# A minibinder interface on a stress responsive A/B barrel domain

The target is a stress responsive A/B barrel domain from Bacillales. The modelled binding site is largely helical, with adjoining loops, and mixes prolines, histidines and charged side chains.

Target sequence: MVEHIVLVKFTEAPPAKEIDEVIDRTLDLKNHIPGIVDIQQGRNFSNRSKGYELGLTVRFDSREALERYEPHPKHQEIIAYLKETGLEDIIVVDFDLPS

Starting minibinder, 86 residues: SYSKYIKMFLENSGEYIAIQELPNGDEKWYYIKGDTWYFYDGDKFIKAKVPKEETDEFIKKVKEEKLSADEFIKLAEEILKRLGVL

In silico complex, binder last:
Amino acid sequence: MVEHIVLVKFTEAPPAKEIDEVIDRTLDLKNHIPGIVDIQQGRNFSNRSKGYELGLTVRFDSREALERYEPHPKHQEIIAYLKETGLEDIIVVDFDLPS
Amino acid sequence: SYSKYIKMFLENSGEYIAIQELPNGDEKWYYIKGDTWYFYDGDKFIKAKVPKEETDEFIKKVKEEKLSADEFIKLAEEILKRLGVL
Repeated sequence: MVEHIVLVKFTEAPPAKEIDEVIDRTLDLKNHIPGIVDIQQGRNFSNRSKGYELGLTVRFDSREALERYEPHPKHQEIIAYLKETGLEDIIVVDFDLPS
Repeated sequence: SYSKYIKMFLENSGEYIAIQELPNGDEKWYYIKGDTWYFYDGDKFIKAKVPKEETDEFIKKVKEEKLSADEFIKLAEEILKRLGVL
């Protein structure tokens, strides 16, 4: 199993409706992309956020599932929407989990 | 038959997408970014570098003939089979 973590920073805070849309579409990926064990996304409420306003965790059953996820059209549609919403930067953490 | 989901072209980014839902609920899709082509049919996943001339000719045809998702997928499959990737 693999854990995939993404932190998202925007040039300026997007409207709440746009963030809700990103979250809804991201959570729906589990219904369309094989190999997702669990997926969660939410707003970062930490006072140590360093400006990263949105957090994502995705657990995959394999590294191959993570590889298929990255180019998947429904995932790429969300990335395009994030860029339109003012995507500035991301931090990605990928690590293996005990089977 | 299989065109329930709509293809999307990300023309400003040079990225092209086609998705087709199969009768069993699985998805068959292509994603093209630059000269890298990705394919998935519910079982087989392919990542391949396609010659620039092939990619450019394919994209030109898609845009000029306004290919449907089914036509996009059929032509992309033919190209990958000819190149020995499929």

All structures and outcomes here are computational predictions of the interface, and none is measured. Each candidate is made from the working design, the best so far, and compared with it. Changes always refer to binder residues.

## Binder strands 5 and 2

The first candidate carries F45S in strand 5. The starting design cannot be placed reliably on the target, so F45 has no assignable contacts. The candidate ranks lower and is set aside. Its placement is also uncertain, and contacts cannot explain the drop.

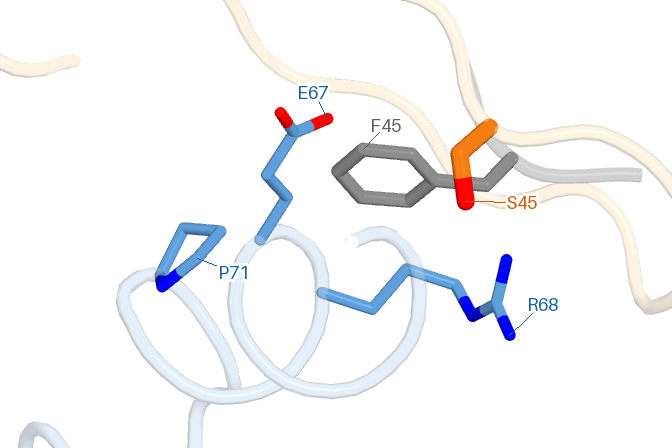
F45S near target E67, R68 and P71, with the old side chain gray, the new one orange and target residues blue. Dashes in these pictures mark polar contacts in a single prediction; only those that persist from model to model count as bonds in the text.

I17W enlarges a strand 2 residue whose contacts are likewise undefined. The predicted effect is positive, and this becomes the working design. The binder now has a defined position, with W17 against target P73 and E77. The broad indole ring probably offers a packing surface that isoleucine cannot.

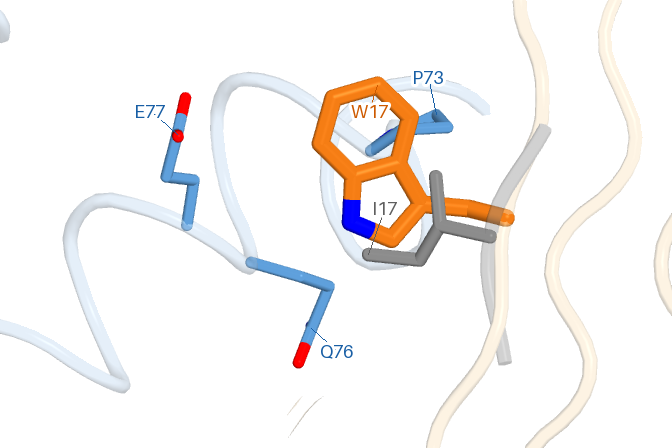
I17W with target P73, Q76 and E77.

## The surface around target Q76 and A80

In F9A + S13G + Y31F, neither F9 nor S13 has a lasting target contact, while Y31 rests on target P71 and Q76 and hydrogen bonds to the latter. The combination is predicted to be neutral and is not kept. F31 retains the packing without the hydrogen bond, suggesting that the ring matters more than its hydroxyl, although the other changes could mask an effect.

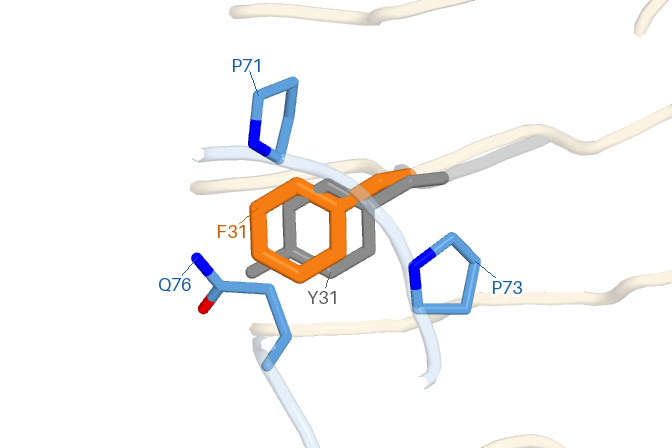
Y31F with target P71, P73 and Q76.

F9L alone alters strand 1, where the phenylalanine makes no consistent contact. The ranking hardly moves, and F9 stays. L9 only grazes target A80, apparently too lightly to matter.

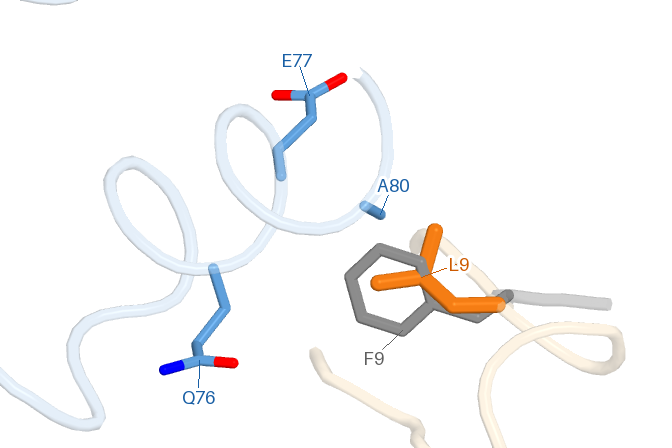
F9L with target Q76, E77 and A80.

## The patch around target H32, H72 and P73

E27Q removes the charge from a strand 3 glutamate that lies against target H32 and hydrogen bonds to both H32 and H72. Predicted affinity is far higher, and the change is adopted. Q27 hydrogen bonds to the backbone of target H32, keeps a bond to H72 and packs against P34. Elsewhere, binder E21 meets target H32, and binder I19 loses target K74. A likely reason for the gain is that an amide can donate as well as accept hydrogen bonds, and costs less to bury than a carboxylate.

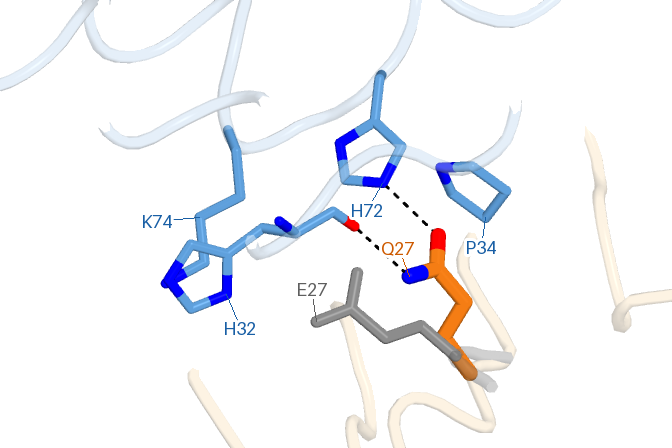
E27Q with target H32, P34, H72 and K74.

I19Y replaces a strand 2 isoleucine that sits on target P73. The modelled interaction is about as strong as before, so the working design is unchanged. Y19 spreads across target H72, P73 and K74, but wider contact by itself brings no clear gain.

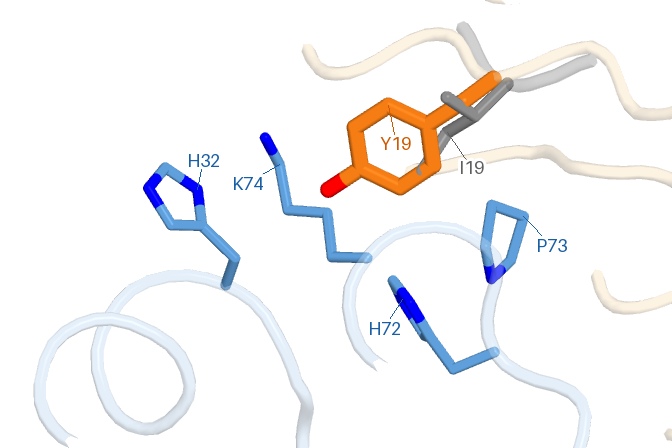
I19Y with target H32, H72, P73 and K74.

Q27M exchanges the glutamine that touches target P34 and hydrogen bonds to H72 and the H32 backbone. The change is predicted to be strongly deleterious and is discarded. The binder no longer has a reliable placement. Methionine is similar in size but lacks the amide, which supports the inference that this position needs neutral hydrogen bonding, beyond the mere removal of charge.

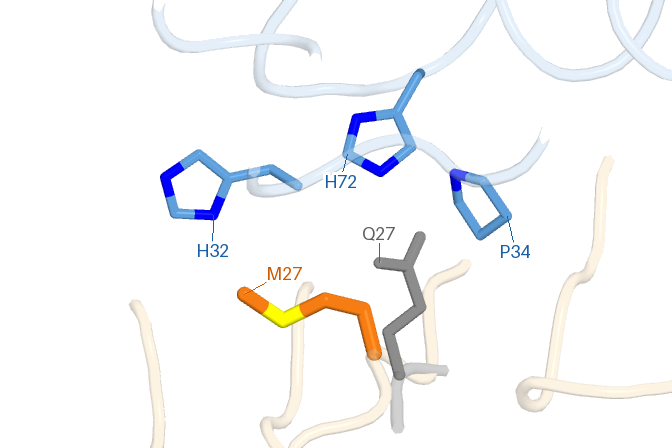
Q27M with target H32, P34 and H72.

E15Y + I19T + Y38W spans strands 2 and 4. Beforehand, E15 brushes target Q76 and K83, I19 rests on target P73, and Y38 lies against target P71. This candidate ranks far lower and is dropped. No dependable arrangement of the complex emerges. Threonine may supply too little nonpolar surface, or tryptophan may crowd the proline, but no single change can be blamed.

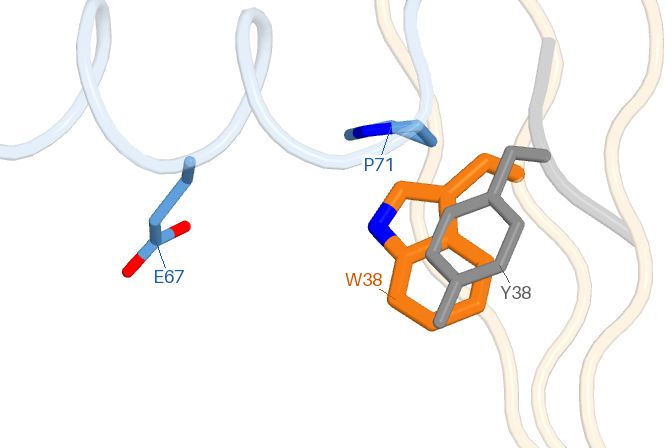
Y38W with target E67 and P71.

N12D + I19Y pairs a change at a loop residue that has no stable target contact with the earlier replacement of I19, which touches target P73. The modelled interaction gets stronger, and both changes carry forward. Y19 again covers target H72, P73 and K74, while binder E21 loses target H32. Because I19Y alone is neutral, the gain appears to need N12D, by itself or together with the tyrosine. D12 forms no lasting contact, so the mechanism is unclear.

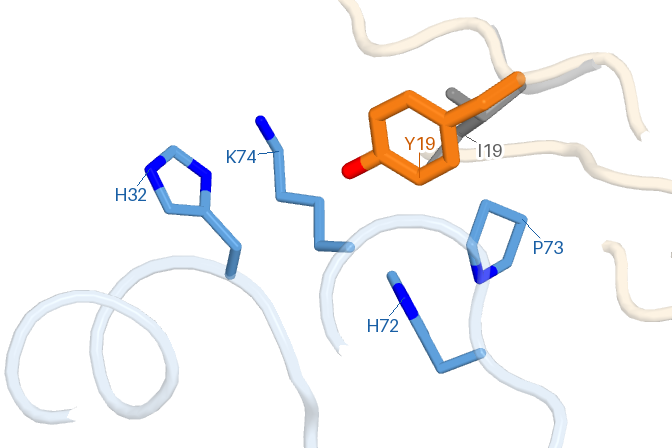
I19Y, as part of N12D + I19Y, with target H32, H72, P73 and K74.

Y19P puts proline in place of the ring lying across target H72, P73 and K74. The predicted effect is sharply negative, and Y19 remains. The candidate cannot be positioned with confidence. Proline removes the aromatic surface and also lacks a backbone NH for strand pairing, so it may distort the binder's sheet.

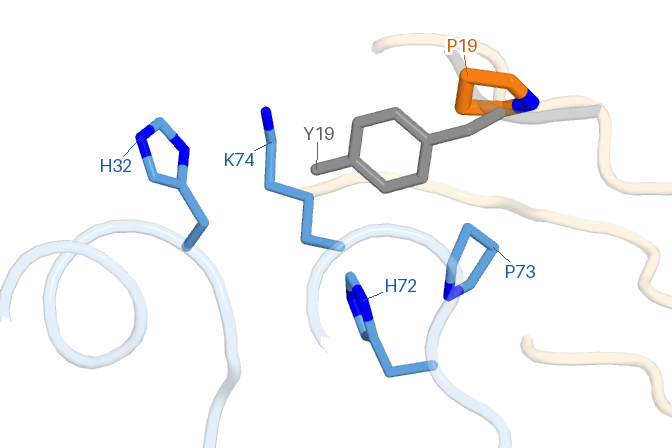
Y19P laid onto the earlier design's pose, with target H32, H72, P73 and K74.

## The helical surfaces at target E67 and E77

F45Y adds a hydroxyl to the strand 5 ring that now rests against target E67, R68 and P71. Predicted affinity is much lower, and the candidate is set aside. Y45 keeps target R68 and P71 but loses E67. In this sequence context, the hydroxyl may be hard to accommodate without shifting the ring.

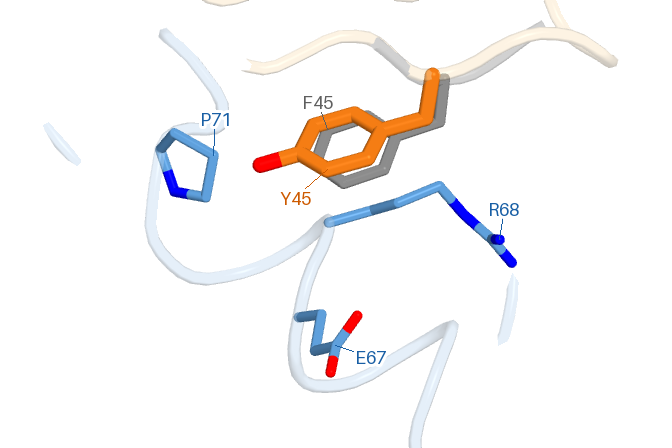
F45Y with target E67, R68 and P71.

K7I replaces a strand 1 lysine that forms a salt bridge with target E77. The candidate ranks lower, so K7 is retained. I7 has no persistent contact, although binder W17 gains packing against target Q76. Leaving the target glutamate without its positive partner is the likely cost.

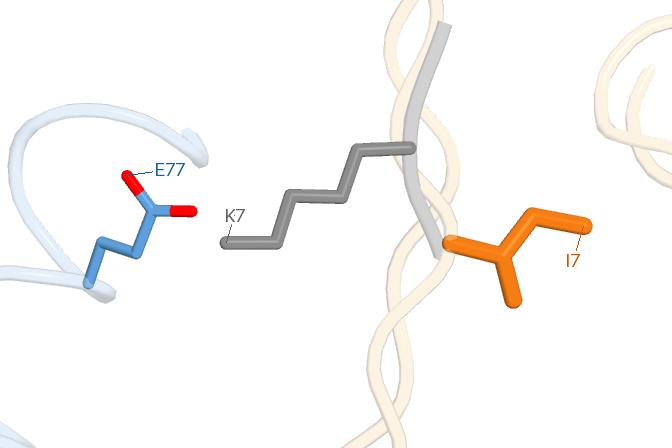
K7I with target E77.

E15K reverses the charge of a residue in only glancing contact with target Q76 and K83. The change is predicted to be neutral and is not adopted. K15 hydrogen bonds to target Q76 but also brings its positive charge close to K83, and the two effects may cancel.

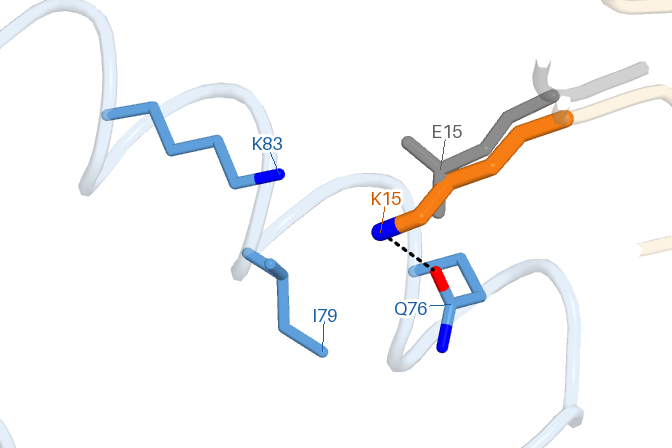
E15K with target Q76, I79 and K83.

Y5R + E15K + F45Y combines two earlier changes with one at Y5, which lightly touches target K74. E15 skims target Q76 and K83, and F45 contacts target E67, R68 and P71. The modelled interaction gets much weaker, and nothing is kept. R5 finds no steady partner, K15 again bonds to target Q76 near the like charge of K83, and Y45 retains only target R68. The result resembles F45Y alone, though Y5R may contribute.

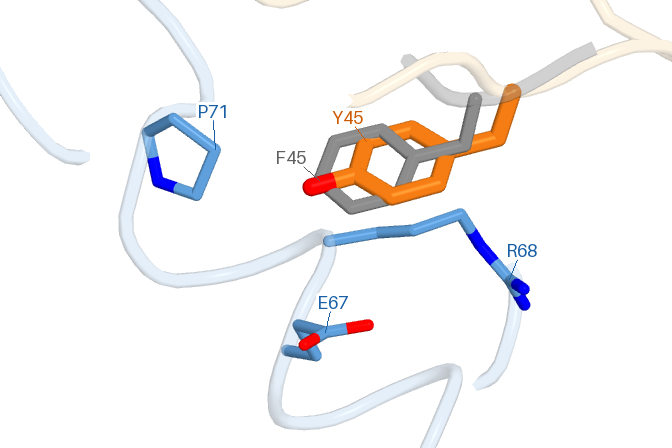
F45Y, as part of Y5R + E15K + F45Y, with target E67, R68 and P71.

K7I + L10R + F45Y alters the lysine paired with target E77, a leucine without regular contact, and the ring on target E67, R68 and P71. It ranks far below the working design and is discarded. The salt bridge disappears, R10 approaches the similarly charged target K83, and Y45 touches only target R68. Binder W17 gains target Q76. Two of these changes are unfavorable individually, and charge repulsion may add to the penalty.

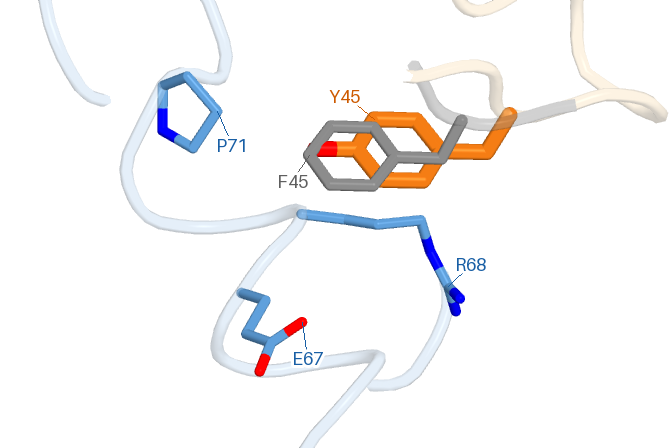
F45Y, as part of K7I + L10R + F45Y, with target E67, R68 and P71.

In M8R + Y30F + F45Y, M8 starts without a stable contact, Y30 grazes target P73, and F45 lies on target E67, R68 and P71. The combination is predicted to be beneficial, and all three changes are adopted. R8 forms a salt bridge with target E77 as binder K7 loses its own. F30 still only grazes target P73, and Y45 this time holds target E67, R68 and P71.

Nearby, binder I6 gains packing on target E77, and binder W17 adds a hydrogen bond to that glutamate and contact with target Q76. Binder Y31 loses its hydrogen bond to Q76. The new charge pairing may seat the binder in a way that accommodates Y45, but neither M8R nor Y30F is tested alone, so the gain belongs to the set.

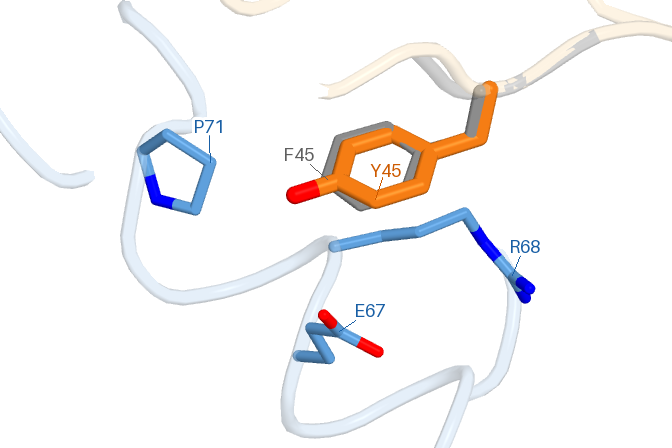
F45Y, as part of M8R + Y30F + F45Y, with target E67, R68 and P71.

## The whole interface

The best design overall carries M8R + N12D + I17W + I19Y + E27Q + Y30F + F45Y. It ranks far higher than the start, and its interface is predicted with confidence.

Final sequence: SYSKYIKRFLEDSGEYWAYQELPNGDQKWFYIKGDTWYFYDGDKYIKAKVPKEETDEFIKKVKEEKLSADEFIKLAEEILKRLGVL

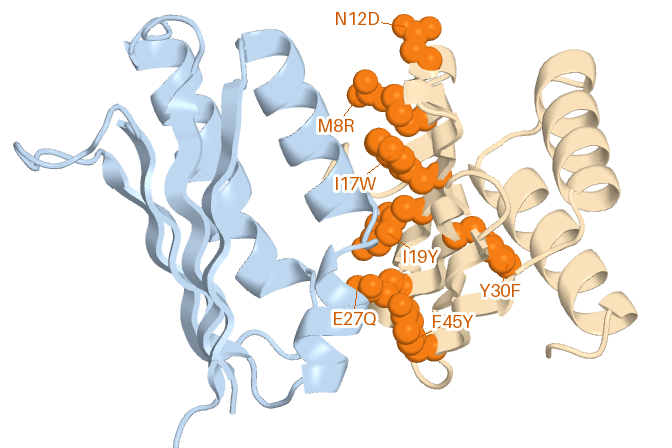
The final complex, with the target pale blue, the binder pale orange and side chains that differ from the start as orange spheres.

The predictions favor a binder sheet that lays aromatic side chains over the target's stretch from P71 to E77. Binder W17 covers target P73, Q76 and E77, while binder Y19 spans target H72 to K74. The unchanged binder residues W29, Y31 and Y38 gather around target P71, with W29 also hydrogen bonding to target H72. Binder Y40 extends the surface to target P34 and R68. At binder position 45, the preference is for a ring that reaches target E67 as well as R68 and P71, which tyrosine achieves here only alongside M8R + Y30F.

Two polar features are also favored: a neutral amide at binder position 27, bonding to target H72 and the H32 backbone, and a positive side chain at binder position 7 or 8, paired with target E77. The predictions argue against methionine or glutamate at 27, proline at 19, serine or an isolated tyrosine change at 45, and removing the salt bridge without a replacement. Added positive charge near target K83 shows no predicted benefit.